A nanobody against a bacterial tail fiber protein

The nanobody covered a short helical stretch of the tail fiber protein, the loop following it, and the C-terminal tail of the sequence shown. All structures and binding outcomes here were predicted by computation, and none was measured.

Target sequence: MKPFLGQIETFGFNFALRYWEKCEGQILQINNNTALFALLGTKYGGDGRTTFGLPDLRDDNSPLETPCIAIQGVFPSRH

Starting nanobody: EVQLVESGGGLVQAGGSLRLSCVASGIDLSLYVMAWYRQPPGNERDWVATILRDVTNYADSVKGRFTVSRDNAKNTLYLQMNSLEPEDTATYYCWDLDNNIWGQGTLVTVSS

Here is the predicted structure of the unmutated complex.
């Protein structure tokens, strides 16, 4: 089952599933992630010209939990 | 082929409003990630707003003052700019991020 693009989930394992990335503040290229950029903008970093950022949700108090964001998936609709 | 043509720029006093248009031909702009960018004099292009389907997003510097929208019947993207400040002075471009097509730009000058 494909996630919603930009969906954030926390997993009990320390790797990201297919279609997901760990939320560790990574910088992504806009031209490879245009729809995700439309959802996130530069809220989490990047220059907005060629790059944008993912959230950094790492929590030292929950080291066994792995927050991830879907980088591919169904585009969410507001209605 | 695919073209994007911006219009509606001009000189406006601070606090004023202006609406920019971007008319698309050769594509249905409702299918793609569309954006407004601006290039202040002597600076690089900065992101202003994006729209895909019914989802919009804005740079912090324009949030609450600018609104991106589209008219599918006219295949036209709009940027409504309210409460303009001198720092909004720039050439404004529309961009189809998926097809990597830019318009030629329209100049907005905000005087104090």
């Amino acid at each position: 089952m494909k996630p919603f693009l930009g969906q954030i989930e926390t997993f009990g394992f320390n790797f990201a599933l297919r279609y997901w990335e760990k939320c560790e503040g990574q910088i992504l290229q806009i031209n490879n992630n245009t729809a995700l950029f439309a959802l996130l903008g530069t809220k989490y970093g990047g220059d907005g010209r060629t790059t944008f950022g993912l959230p950094d949700l790492r929590d030292d108090n929950s080291p066994l939990e792995t927050p991830c964001i879907a980088i591919q998936g169904v585009f969410p609709s507001r209605h | 082929e695919v073209q994007l043509v911006e219009s509606g720029g001009g000189l406006v006093q601070a606090g004023g409003s202006l609406r920019l248009s971007c008319v698309a031909s050769g594509i249905d702009l409702s299918l793609y990630v569309m954006a407004w960018y601006r290039q202040p004099p002597g600076n690089e292009r900065d992101w202003v707003a994006t729209i895909l389907r019914d989802v919009t997003n804005y740079a912090d510097s324009v949030k609450g003052r600018f609104t991106v929208s589209r008219d599918n019947a006219k295949n036209t993207l709009y940027l409504q700019m309210n409460s303009l400040e001198p720092e909004d002075t720039a050439t404004y471009y529309c961009w189809d991020l998926d097809n990597n097509i830019w318009g030629q730009g329209t100049l907005v000058t905000v005087s104090s």

Numbering runs sequentially along each chain, not by an antibody scheme. The binder's CDR2 lay across target A35, A38 and the tail from F75 to H79. CDR1 and CDR3 met at target T34, while framework residues covered target F37, G41, T42 and G48. A script chose the mutations, making each variant from the current lead, initially the starting design.

1. D54T/D98T replaced two binder aspartates: D54 hydrogen-bonded to target S77 and the backbone of R78 and H79, and D98 to target T34. Predicted affinity decreased relative to the current lead. The threonines only grazed R78 and T34, respectively, perhaps lacking the reach to make those bonds.

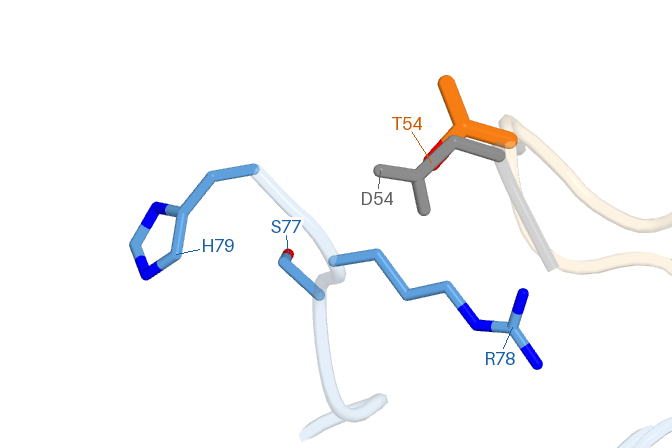
D54T is shown near target S77, R78 and H79, with the old side chain gray, the new one orange and target residues blue. Throughout, dashed lines are the polar contacts of just the one model drawn; a bond that most other predictions lack is treated as absent in the text.

2. R53Y/V55D changed two residues resting against target F75. The mutations compromised predicted affinity. Both new side chains kept that contact, and D55 added a salt bridge to target R78. The cost of desolvating a carboxylate beside a phenyl ring may have outweighed the new bridge.

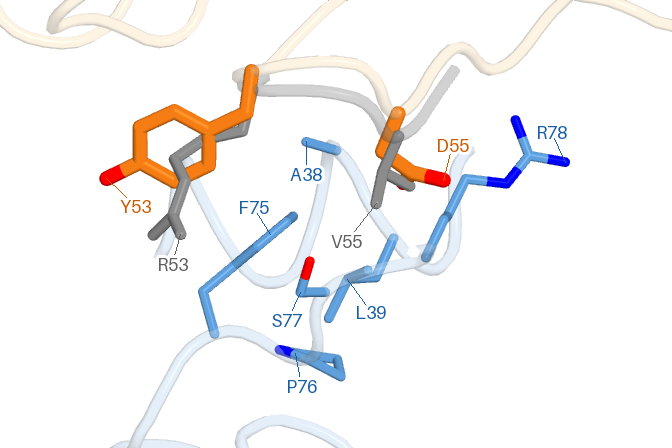
V55D and R53Y are shown with target A38, L39 and F75 through R78.

3. L52Y/R53E altered a leucine touching target A35 and F75 and an arginine touching F75. The verdict was a predicted gain, and this became the current lead. The contact partners stayed the same. Tyrosine may have offered F75 a broader face, or glutamate may have suited a tail bearing R78.

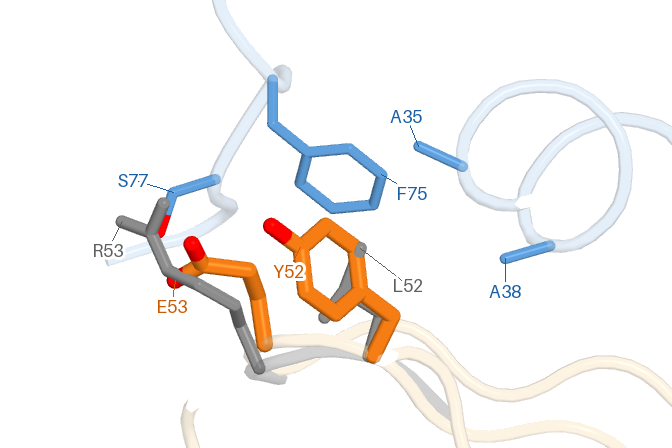
L52Y and R53E appear beside target A35, A38, F75 and S77.

4. Y52N/L97G removed the ring lying against target A35 and F75 and the leucine covering target T34 and F37. Placed in the current lead, the pair shifted modelled binding sharply for the worse. The nanobody could no longer be placed reliably, plausibly because two hydrophobic contacts had been stripped at once.

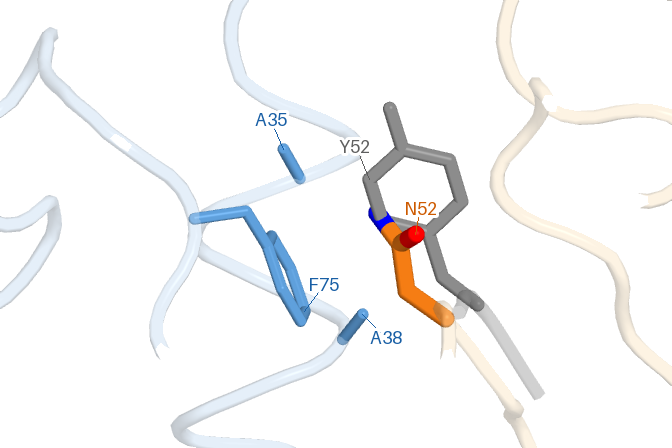
Y52N is drawn with target A35, A38 and F75.

5. Y52W/D54S enlarged the ring at target A35 and F75 and shortened the aspartate bonded to the tail's backbone. It was predicted to weaken binding greatly. W52 kept F75 but lost A35, and S54 merely brushed target R78. The indole may have fitted poorly between helix and tail.

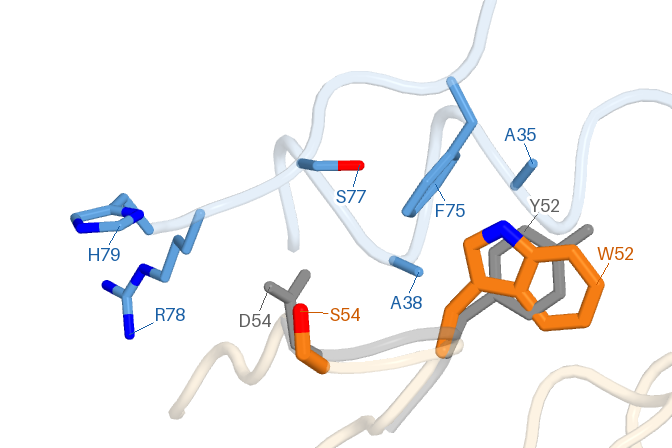
Y52W and D54S are shown among target A35, A38, F75 and S77 through H79.

6. D54Y/L97F put aromatics in place of the tail-bonded aspartate and the leucine on target T34 and F37. Computed affinity fell far below that of the current lead. F97 kept both partners and reached target I30, while Y54 only skimmed target R78. Either ring may have been too bulky for its site.

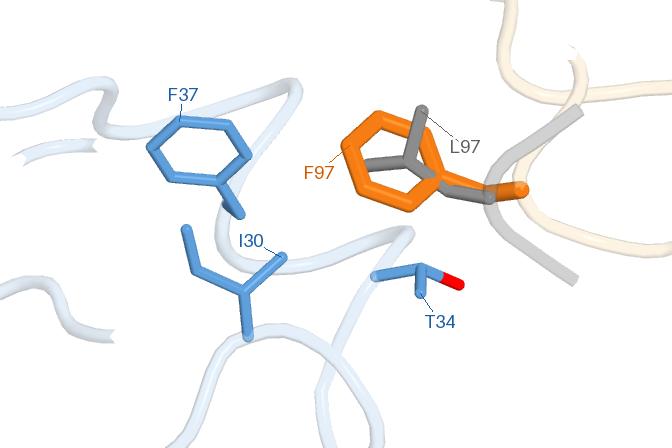
L97F appears with target I30, T34 and F37.

7. D54N/W95P neutralized the aspartate bonded to the backbone of target R78 and H79 and removed a CDR3 tryptophan that grazed target R49. The mutations boosted predicted affinity and were carried forward. N54 scarcely reached R78, P95 made no consistent contact, and binder W47 lost target T42. These contacts did not explain the gain, but they suggested that losing D54's bonds was not the whole reason for the earlier declines.

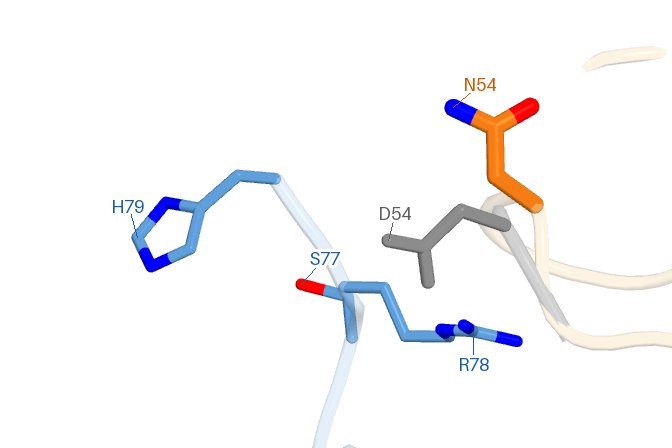
D54N is drawn beside target S77, R78 and H79.

8. V33S/Y52K replaced the CDR1 valine on target T34 and the tyrosine on target A35 and F75. The result was a large predicted loss, with no dependable binding geometry. A small hydroxyl and a flexible, charged chain were probably poor substitutes for those nonpolar surfaces.

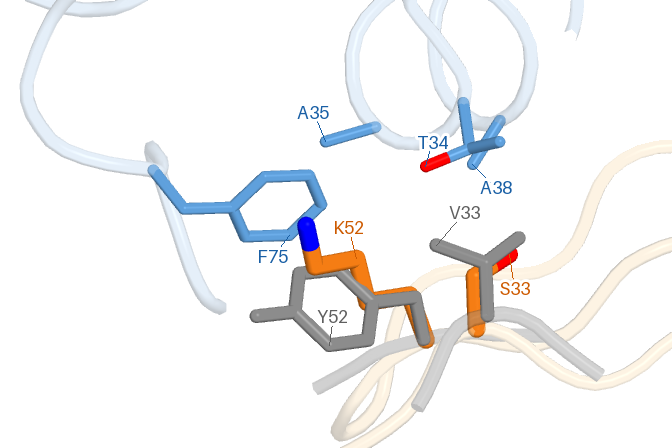
Y52K and V33S are laid onto the earlier design's pose, with target T34, A35, A38 and F75.

9. E53Y/V55M changed two neighbors of target F75, of which the valine also touched target R78. In the current lead, they shifted predicted binding unfavorably. Those contacts survived and M55 added target L39, so the contacts offered no clear cause.

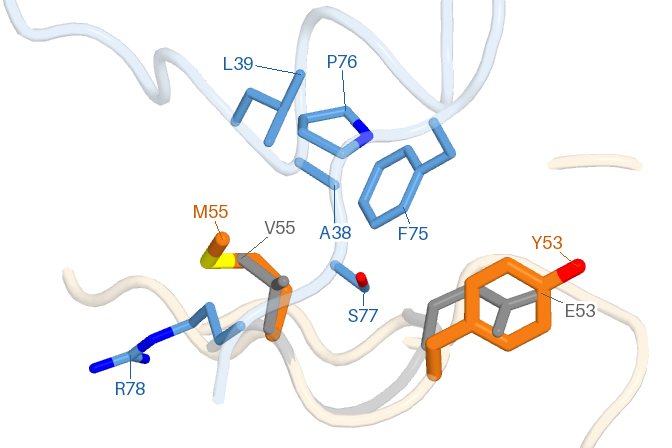
V55M and E53Y appear with target A38, L39 and F75 through R78.

10. N54G/P95Y replaced an asparagine at the fringe of target R78 and a proline with no regular partner. It was predicted to strengthen binding and became the current lead. G54 hardly touched the tail and Y95 made no lasting contact, but binder E53 gained a backbone-to-backbone hydrogen bond with target R78 and a hydrogen bond to target H79. Glycine's conformational freedom may have let CDR2 settle against the tail, although removing proline could also have helped.

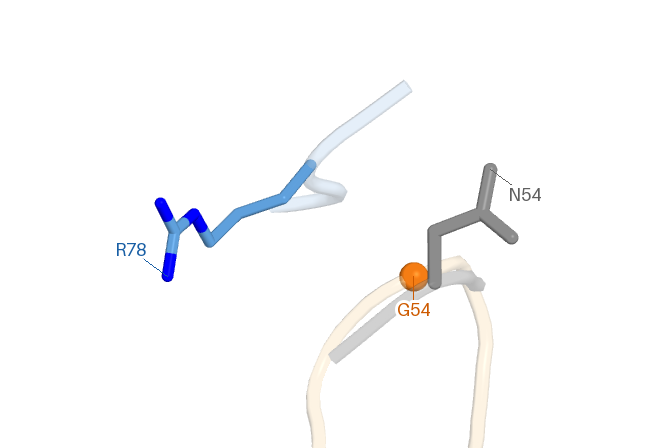
N54G is shown next to target R78.

11. G54R/D98R put arginines at the glycine bordering the tail and the aspartate bonded to target T34. Predicted affinity dropped steeply relative to the current lead. Both arginines made only glancing contacts, the T34 bond disappeared, and binder E53 lost its hold on target S77, R78 and H79. Added bulk and positive charge near R78 may have displaced the tail.

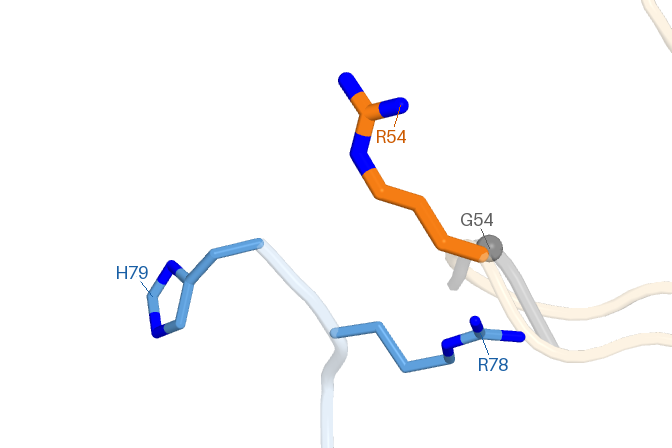
G54R is drawn with target R78 and H79.

12. V33A/V55I trimmed the valine on target T34 and extended the one on target F75 and R78. The mutations severely compromised modelled affinity. A33 lost steady contact, I55 added target L39, and binder E53 released the tail's end. A new salt bridge from binder D46 to target R49 did not compensate. Side-chain size seemed to matter closely at one or both sites.

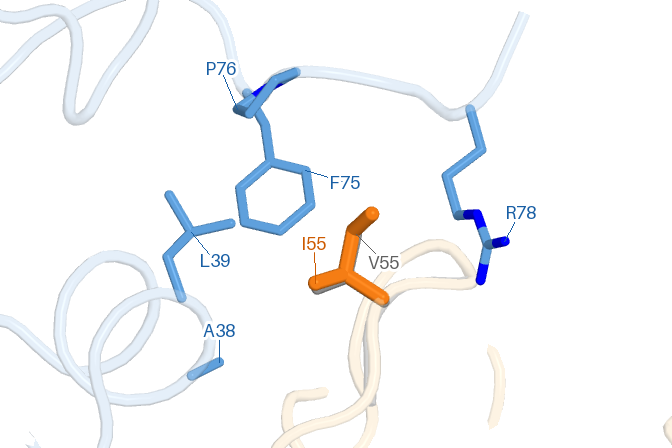
V55I appears among target A38, L39, F75, P76 and R78.

13. T50V/L97K changed two residues on target F37, the leucine also touching target T34. The verdict was a predicted loss. V50 added target A38, and K97 traded T34 for target I30. Binder Y37, V55 and N57 gained contacts, but binder E53 lost its tail bonds, suggesting an unfavorable shift in how the nanobody sat.

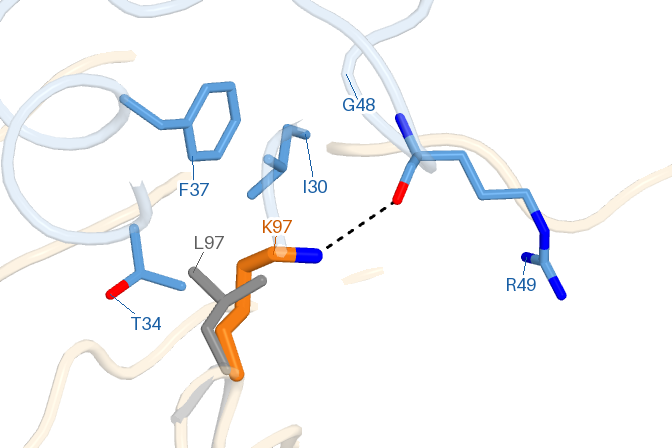
L97K is shown with target I30, T34, F37, G48 and R49.

14. Y52R/V55I replaced the tyrosine spanning target A35 and F75 and the valine against target F75 and R78. Introduced into the current lead, they made computed binding much poorer. No trustworthy arrangement of the complex emerged. As with asparagine and lysine, the likely problem was a polar side chain where position 52 faced nonpolar partners.

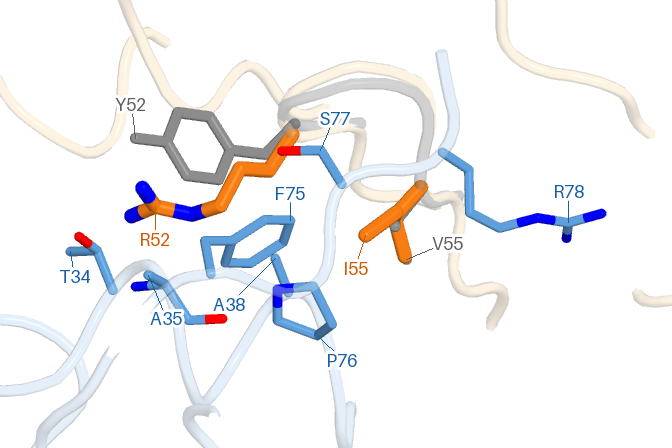
V55I and Y52R are overlaid on the earlier design's pose, near target T34, A35, A38 and F75 through R78.

15. G54A/L97D added a methyl beside the target's tail and replaced the leucine on target T34 and F37. It was predicted to weaken binding drastically. The nanobody's position became uncertain. A carboxylate facing F37 was probably costly, and alanine may also have restricted the CDR2 turn.

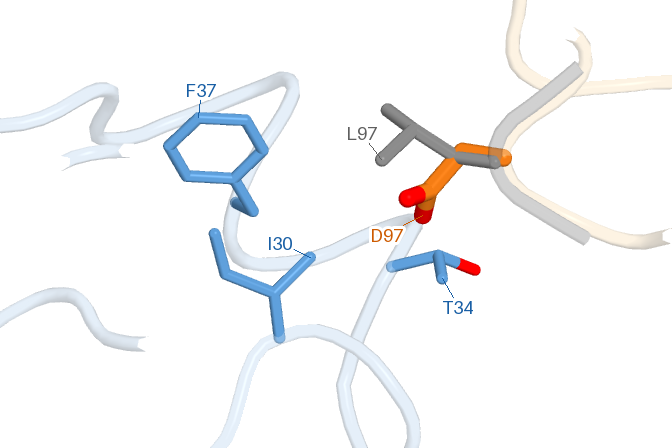
L97D is laid onto the earlier design's pose, beside target I30, T34 and F37.

16. V33L/E53D enlarged the valine on target T34 and shortened the glutamate bonded to target R78 and H79. Expected affinity decreased greatly relative to the current lead. L33 reached target A38, and D53 bonded to target S77 instead. Binder Y52 lost target A35, while binder L97 and D98 no longer nestled against T34, as though the larger leucine had wedged them away.

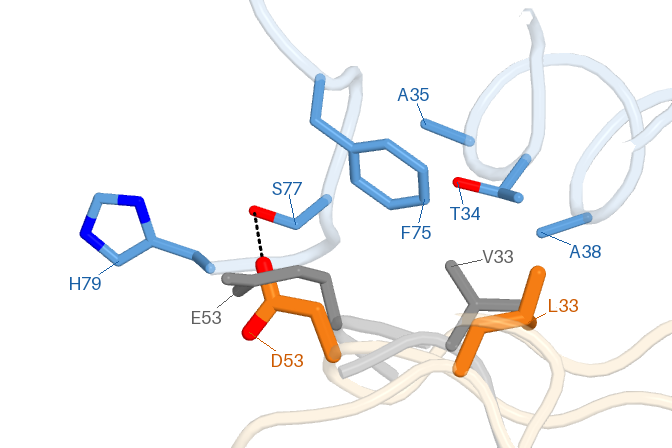
E53D and V33L appear with target T34, A35, A38, F75, S77 and H79.

17. V55F/D98E enlarged the valine on target F75 and R78 and the aspartate bonded to target T34. The mutations heavily compromised predicted affinity. E98 preserved the T34 contacts, but F55 exchanged R78 for target A38 and L39, and binder E53 lost its tail bonds. The phenyl ring seemed the likelier cause.

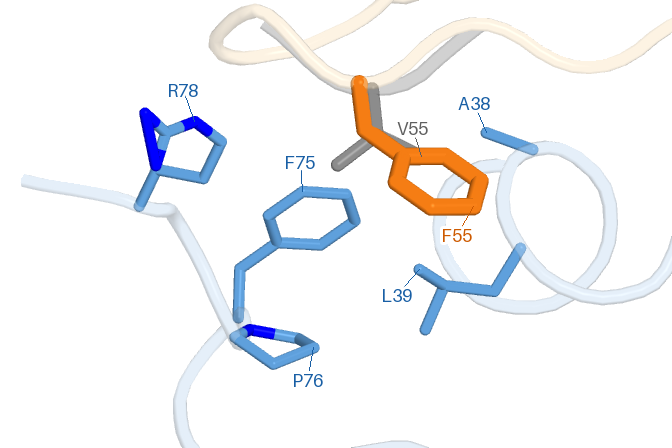
V55F is drawn with target A38, L39, F75, P76 and R78.

The best design was variant 10, which carried L52Y/R53E/D54G/W95Y relative to the start and was predicted to bind far better than it.

Final nanobody: EVQLVESGGGLVQAGGSLRLSCVASGIDLSLYVMAWYRQPPGNERDWVATIYEGVTNYADSVKGRFTVSRDNAKNTLYLQMNSLEPEDTATYYCYDLDNNIWGQGTLVTVSS

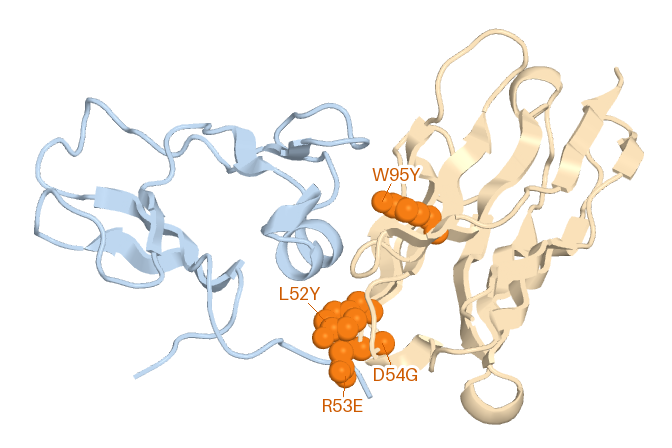
The final complex is shown with the target pale blue, the binder pale orange and side chains that differ from the start as orange spheres.

The predictions favored a binder that held the target's helix and tail together, although paired mutations left each individual preference an inference. In CDR2, they favored tyrosine at 52 spanning target A35 and F75, glutamate at 53 bonding to the tail, glycine at 54 beside it, and a compact valine at 55 against target F75 and R78. On the helix, they favored valine at binder position 33 and a hydrogen-bonding aspartate at 98 for target T34, with T50 and an aliphatic L97 covering target F37.

Unmutated binder residues completed the interface: W47 lay over target F37 and the adjoining loop, Y37 and N57 bonded to the target's backbone, and E44 formed a salt bridge with target R49. The predictions disfavored variants with charged, small polar or oversized residues at 52, resized valines at 33 or 55, or any tested replacement of L97. Extra contact with target I30 or L39 never accompanied a predicted gain, and once E53 had bonded to the tail, every variant that broke those bonds was predicted to bind less well.